# Antibody swaps against ADP-ribosyl-(dinitrogen reductase) hydrolase

Target, ADP-ribosyl-(dinitrogen reductase) hydrolase from a Halothiobacillaceae bacterium: MELLISQRIKEKLLAKTPPVHEDEIAQCFANRSGKFLIDLRAEHQTDPATRWFIAETNAGRQLKVIFVPTEDGIRIKSAYDPEPAAVRLYYDKAFN

Starting antibody Fv (chains numbered sequentially and prefixed H: and L:, with target residues unprefixed): VH: QVQLQESGPELVKPGASVKISCKASGYDFFFYAMSWVKQSNGKSLEWIGIIRPYINRSNYNQKFKGKATLTVDQASSTAYMQLNSLTSEDSAVYYCVRNTPKTVVFDYWGQGTTLTVSS VL: DIVLTQSPSSIYASLGERVTLTCKASQDIRNLLNWFQQKPGKSPKTLIYRASNLFDGVPSRFSGGGSGQDYSLTISSLEFEDIGIYYCLQVYQYPSTFGGGTRLEIK

Predicted starting complex, target first:
Amino acid sequence: MELLISQRIKEKLLAKTPPVHEDEIAQCFANRSGKFLIDLRAEHQTDPATRWFIAETNAGRQLKVIFVPTEDGIRIKSAYDPEPAAVRLYYDKAFN
Amino acid sequence: QVQLQESGPELVKPGASVKISCKASGYDFFFYAMSWVKQSNGKSLEWIGIIRPYINRSNYNQKFKGKATLTVDQASSTAYMQLNSLTSEDSAVYYCVRNTPKTVVFDYWGQGTTLTVSS
Amino acid sequence: DIVLTQSPSSIYASLGERVTLTCKASQDIRNLLNWFQQKPGKSPKTLIYRASNLFDGVPSRFSGGGSGQDYSLTISSLEFEDIGIYYCLQVYQYPSTFGGGTRLEIK
């Protein structure tokens, strides 16, 4: 499975505090134990729909990863340290 | 405020098992991972592994797989480490330490549990 | 495993002196380095995270720096309470690994 990350998105990720690197995103996909959730915000809907999940890097960093599945791979839209409310939502919705 | 209270010192014979506890208080136990660290007297600190209450999953240093088992009890906000098949090389001080998810920091340490394995 | 090499192994310094400790990683760890102080008979206390960020409650005389493979901890003016052993820790990848420590003593 190939991660597709545009140069614009790579720059956005590296500007985070701490920076988010491409290998951290790959680790989150490998370590995922919950479902992907669909982003239902009307102004952000895509075809195919934008999906998100929360998982940890191999060093234990929690990241919210936002992506769109495509024929060529997984297009990364964003990744960042989630707010506590998003963590609670994910564990409430993605494990049942 | 954040406190990690470990169980008391242990004196055990070779071949036995021991279970060390780490009672957490002053924060939401659900959101923070817990690492365990071995300190041999006069030697470098060694990371044993990490456990995550929110998904009940562990990662281990390969050196300690089969030696250590990490568990949690969310109801009592307590982390546990079991050490099996003890030898004199397992004699050390063992710390629990809280891990922050955002900055990946070992921020608060327990007081340490001294384990002595002697025949 | 990522190896952290701390130097020097011991420092003897006078009160008020500037003291610098180093920690060299065997590969780039992207500033994912913590510094700890362990006073005699006590558990470690966190001083610095992400190489240069001062942990809450730590005196401002402590500072961290460096990047890539080369990191440092500086005490701008040594105080008596700073006696102990200082460790670096990388949190870039599992297994997390510690340096061997630098012992700091007052002349």

All structures and outcomes here are computed predictions, not laboratory measurements.

Round 1. What does H:R52Y, in CDR-H2, do to the starting design? Result: Computed binding goes down. H:R52 packs against the target's strand residue E56 and forms a salt bridge with it. The variant cannot be placed reliably, but tyrosine is uncharged, so losing that pairing is a likely cause.

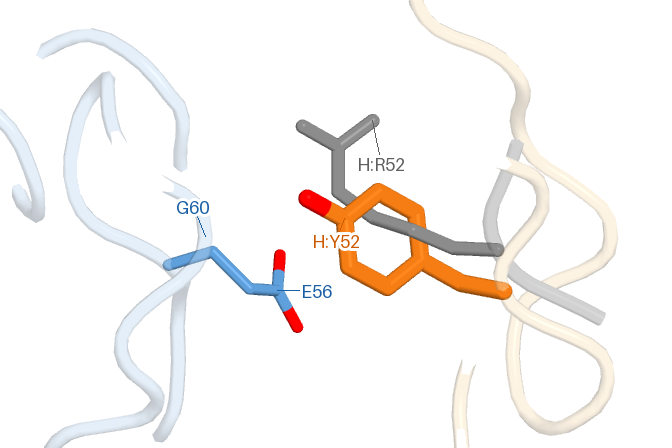
H:R52Y near E56 and G60, with the old side chain gray, the new one orange and target residues blue. These views use one predicted model apiece and draw its polar contacts as dashes; the text goes by what most predictions agree on, which may be fewer bonds.

Round 2. How does L:Y92W, in CDR-L3, compare with the start? Result: It is a poorer predicted binder. The tyrosine only grazes D23 and A59, whereas tryptophan packs against D23 and Q27. However, H:F30 loses its packing on Y91 and L:R30 on H21, suggesting that the larger ring unsettles the fit elsewhere.

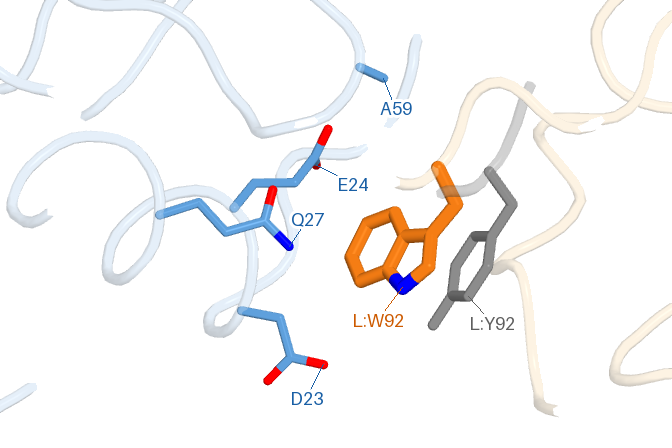
L:Y92W with target residues D23, E24, Q27 and A59.

Round 3. What happens when H:P101L, in CDR-H3, joins L:V91E and L:Y94V, in CDR-L3? Result: The variant is expected to be a much weaker binder. Originally, H:P101 packs on Q62 and shares a backbone hydrogen bond with it, while L:V91 brushes A59. L:Y94 rests on N58 and A59 and hydrogen-bonds to the G60 backbone. No dependable pose emerges, and the blame cannot be divided.

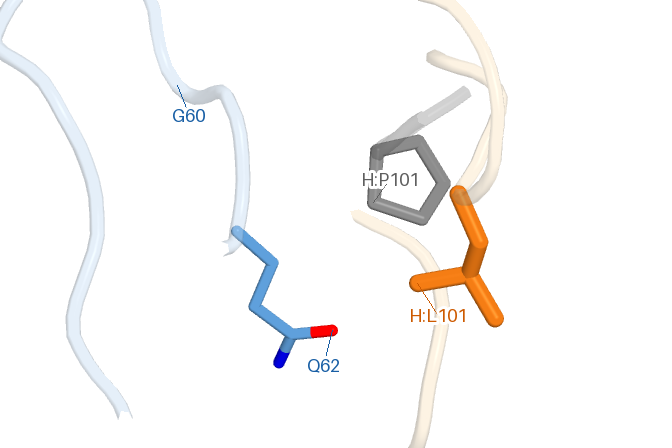
H:P101L laid onto the earlier design's pose, beside G60 and Q62.

Round 4. How do H:D28Q, H:P101F and L:R30K fare together? Result: Computed binding falls. In the starting design, H:D28 in CDR-H1 skims R88, H:P101 meets Q62, and L:R30 in CDR-L1 packs on H21 and salt-bridges D23. The new pose is uncertain. Losing proline's rigidity or arginine's reach could matter, but neither is tested alone here.

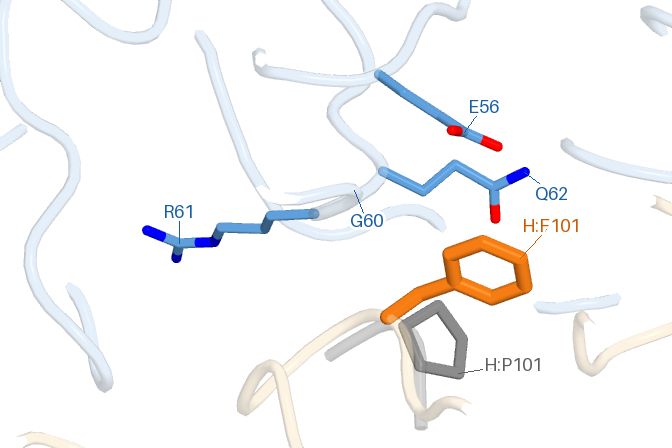
H:P101F with E56, G60, R61 and Q62.

Round 5. What is the effect of H:R57H, in CDR-H2? Result: Computed binding stays about level, and the swap is not kept. Arginine hydrogen-bonds to the backbone of N31, while the shorter histidine finds no stable contact. That bond therefore seems to contribute little.

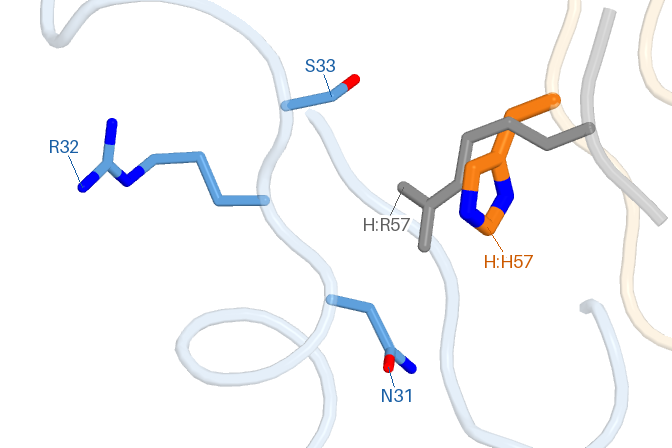
H:R57H near N31, R32 and S33.

Round 6. Where does H:Y54L, in CDR-H2, leave the design? Result: It is expected to be a weaker binder. The tyrosine hydrogen-bonds to E56. Leucine has neither a polar group nor an aromatic ring, which may explain the decline, although its placement is unresolved.

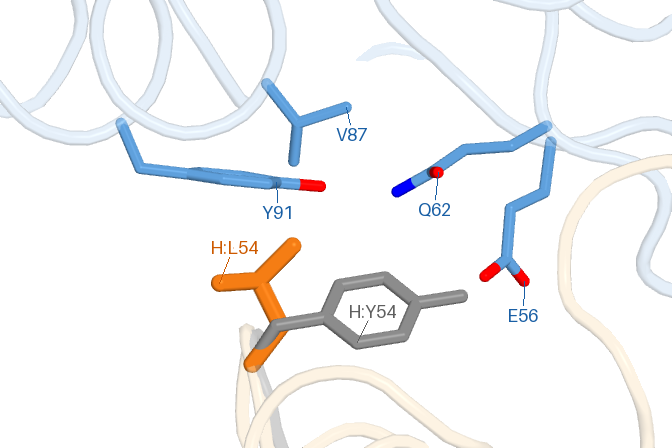
H:Y54L laid onto the earlier design's pose, among E56, Q62, V87 and Y91.

Round 7. What comes of combining H:D28V, H:R57Y and L:Y94F? Result: The combination is a poorer predicted binder. It removes the acid near R88, the arginine bonded to N31, and the hydroxyl of the tyrosine bonded to G60. With three swaps and no trustworthy pose, the cause stays open.

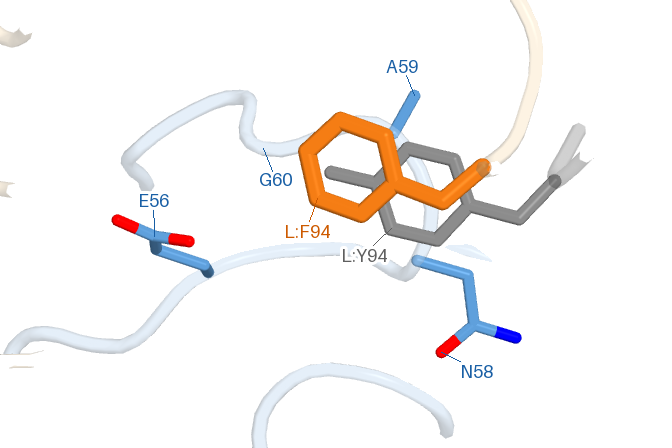
L:Y94F alongside E56, N58, A59 and G60.

Round 8. How does H:Y54W compare with the start? Result: Computed binding goes up sharply, making this the best design so far. Tyrosine's hydrogen bond to E56 gives way to tryptophan packing against Y91, on a target helix. H:F30 loses Y91 but packs on R88, and H:R57 gains a hydrogen bond to S33. The broad indole probably covers Y91 in a way that tyrosine and leucine cannot.

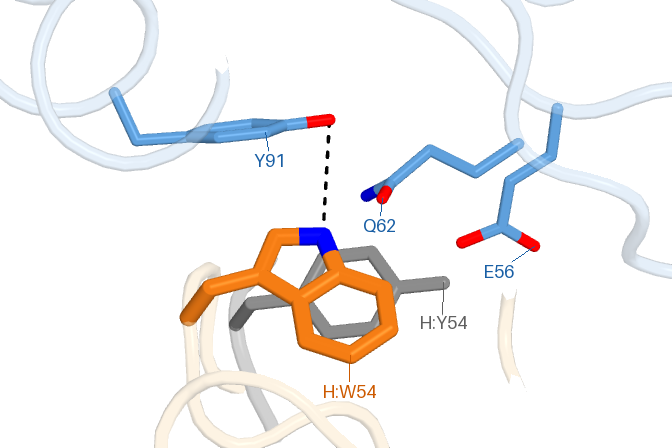
H:Y54W with E56, Q62 and Y91.

Round 9. With H:W54 in place, what do H:F30W, L:V91D and L:Q93P do? Result: They give a far poorer predicted binder, with no well-defined pose. Beforehand, H:F30 in CDR-H1 packs on R88, while L:V91 and L:Q93 lie lightly against the target loop around A59. Added bulk, a new charge or a constrained CDR-L3 backbone could each be responsible.

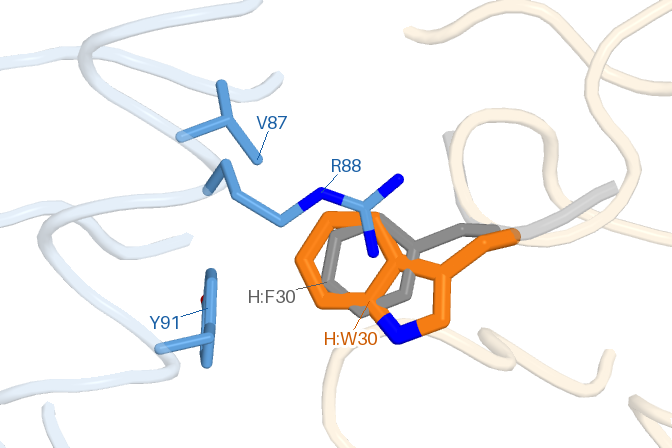
H:F30W laid onto the earlier design's pose, near V87, R88 and Y91.

Round 10. What follows from adding H:I55S, H:R57K and H:T103Y to the H:W54 design? Result: The variant is expected to be a stronger binder and becomes the best design so far. In CDR-H2, H:I55 packs on Y91 and F95 where serine only grazes Y91, and the H:R57 hydrogen bond to S33 fades to a light touch with lysine. In CDR-H3, H:Y103 packs on P18, as threonine does. H:W54 gains a hydrogen bond to E56. That bond, or an aromatic face against proline, may outweigh the losses, but no single swap can be credited.

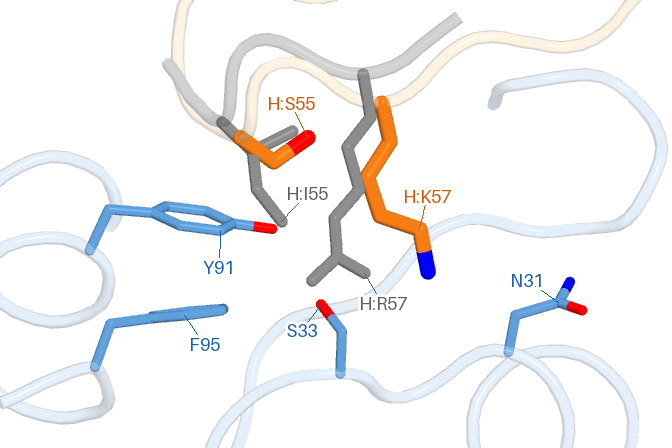
H:I55S and H:R57K with N31, S33, Y91 and F95.

Round 11. How do H:F30Q, H:R52Y and H:S55M change the best design so far? Result: Computed binding drops steeply. The swaps replace the ring on R88, the arginine paired with E56 and the small serine beside Y91. The variant's position is unreliable, though round 1 makes H:R52Y a plausible contributor.

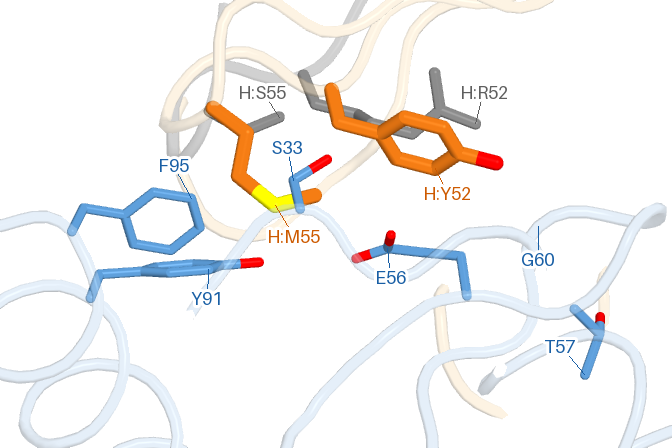
H:R52Y and H:S55M among S33, E56, T57, G60, Y91 and F95.

Round 12. What about H:K57Y, H:Y103I and L:Y92F? Result: This is a poorer predicted binder. H:Y57 loses lysine's light touch on S33, and L:F92 brushes A59 just as tyrosine does. H:I103 no longer holds P18, and neighboring H:K102 loses it too. H:W54 gains a hydrogen bond to Y91, but uncovering P18 may cost more.

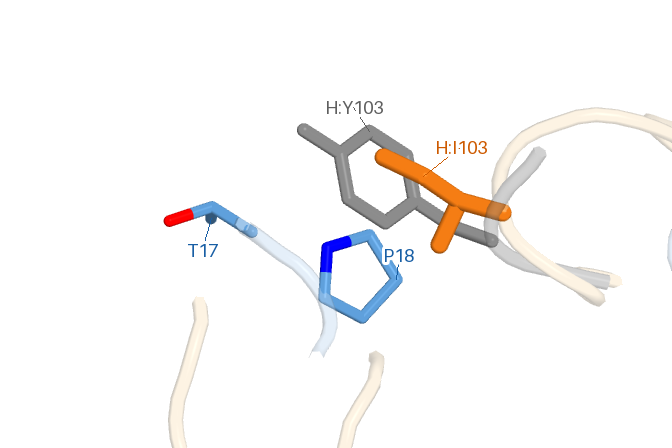
H:Y103I beside T17 and P18.

Round 13. What does L:Y94N do on its own? Result: Computed binding goes down. Tyrosine packs on N58 and A59 and hydrogen-bonds to the backbones of N58 and G60. Asparagine keeps no lasting contact, probably because it is too small to lie along this loop.

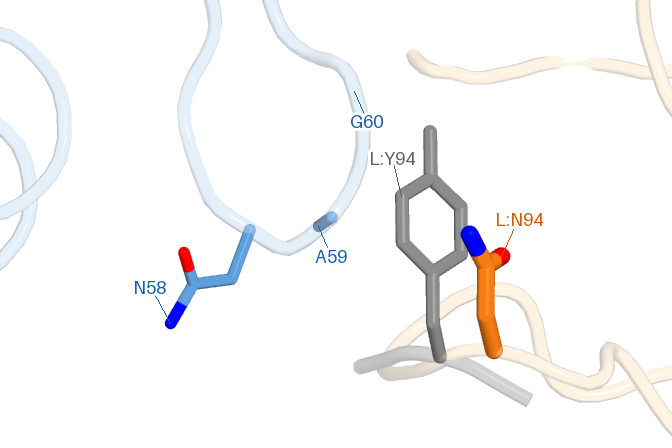
L:Y94N with N58, A59 and G60.

Round 14. How does the design respond to H:R52W, L:R30K and L:R50K? Result: It is expected to be a far weaker binder. H:W52 still packs on E56 but cannot form the salt bridge. Despite keeping their charge, the lysines lose the arginines' contacts: H21 and D23 for L:R30, and P18 for L:R50 in CDR-L2. New packing by H:F30 on Y91 and by H:W54 on Y90 and F95 apparently fails to compensate.

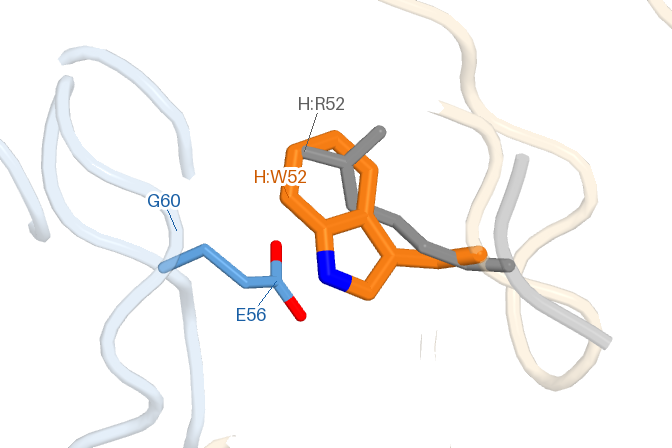
H:R52W next to E56 and G60.

Round 15. What is the effect of L:Y92R? Result: It yields a better predicted binder, now the best design so far. Tyrosine merely skims A59, whereas arginine forms a salt bridge with D23, and H:W54 also gains a hydrogen bond to Y91. Set against tryptophan in round 2, this suggests that D23 is better met with positive charge than with aromatic bulk.

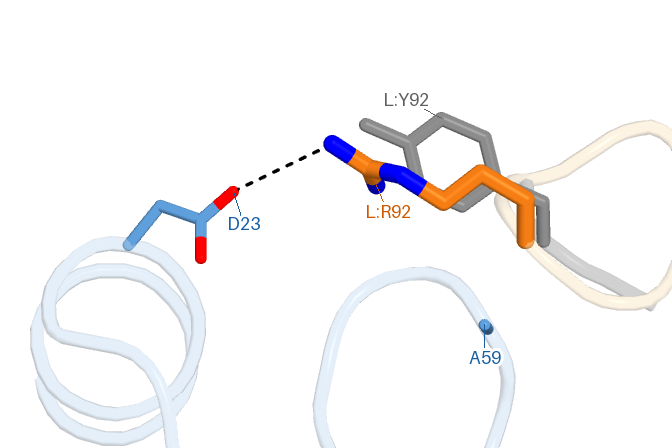
L:Y92R with D23 and A59.

Round 16. With L:R92 carried forward, how does H:P101E fare? Result: Computed binding falls a long way. Proline's packing and backbone hydrogen bond with Q62 disappear, and glutamate only brushes Q62 and P84. Proline likely shapes CDR-H3 for that bond, consistent with the declines in the variants containing leucine or phenylalanine here.

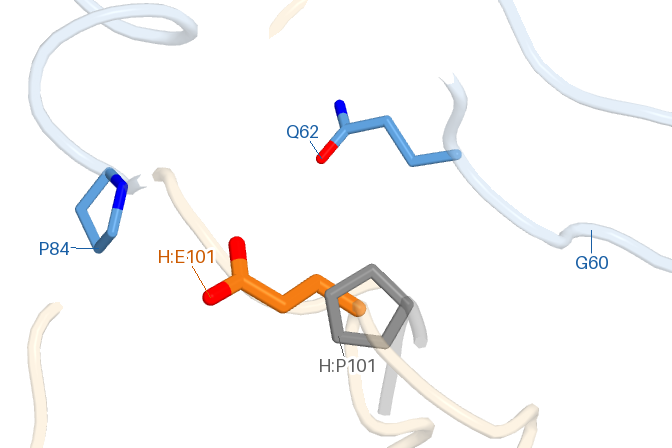
H:P101E near G60, Q62 and P84.

Round 17. What happens with H:F30E, H:F31Y and L:Y94N? Result: The variant is a much poorer predicted binder, and its pose is undetermined. Before the swaps, H:F30 packs on R88, H:F31 on P84, V87 and R88, and L:Y94 on N58 and A59. L:Y94N is already unfavorable alone, and making the CDR-H1 patch more polar may add to the loss.

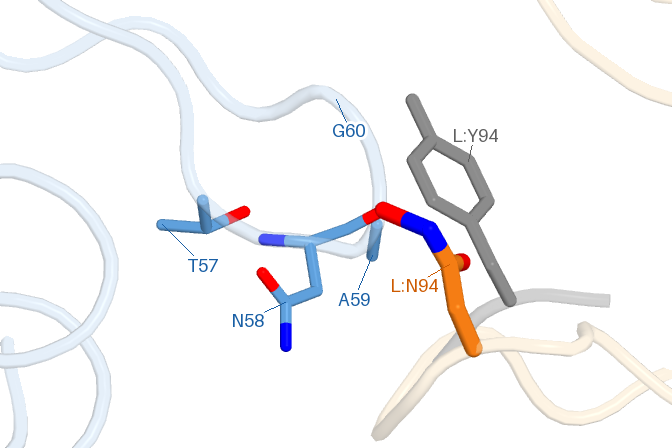
L:Y94N beside T57, N58, A59 and G60.

The best design overall comes from round 15 and carries H:Y54W, H:I55S, H:R57K, H:T103Y and L:Y92R. It is a far better predicted binder than the start, with a confidently modelled interface.

Final sequence: VH: QVQLQESGPELVKPGASVKISCKASGYDFFFYAMSWVKQSNGKSLEWIGIIRPWSNKSNYNQKFKGKATLTVDQASSTAYMQLNSLTSEDSAVYYCVRNTPKYVVFDYWGQGTTLTVSS VL: DIVLTQSPSSIYASLGERVTLTCKASQDIRNLLNWFQQKPGKSPKTLIYRASNLFDGVPSRFSGGGSGQDYSLTISSLEFEDIGIYYCLQVRQYPSTFGGGTRLEIK

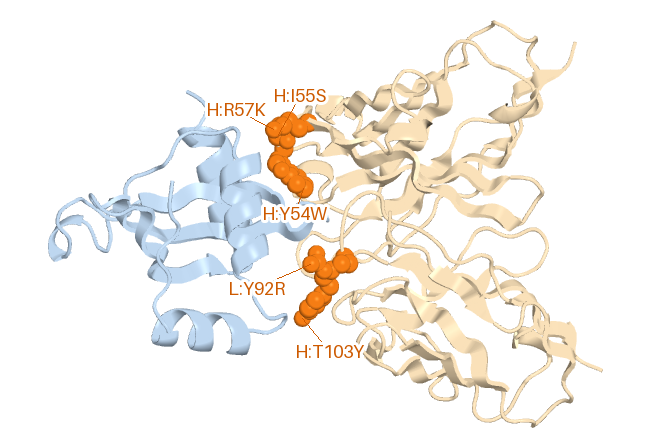
The final complex, with the target pale blue, the binder pale orange and side chains that differ from the start as orange spheres.

Against this target, the predictions favor arginines facing the acids: H:R52 at E56, and L:R30 and L:R92 at D23. They favor tryptophan at H:54, which packs and hydrogen-bonds with both E56 and Y91, proline at H:101 against Q62, and tyrosine at L:94 along the N58–G60 loop.

Supporting contacts, none tested by a lone swap, include H:F30 and H:F31 on the P84–R88 helix, H:D28 paired with R88, H:K102 and H:Y103 on P18, and H:V104 on R61. Neither an isoleucine at H:55 nor an arginine at H:57 appears essential. The predictions argue against aromatics at H:52, leucine at H:54, replacing H:P101, tryptophan at L:92 and shrinking L:Y94.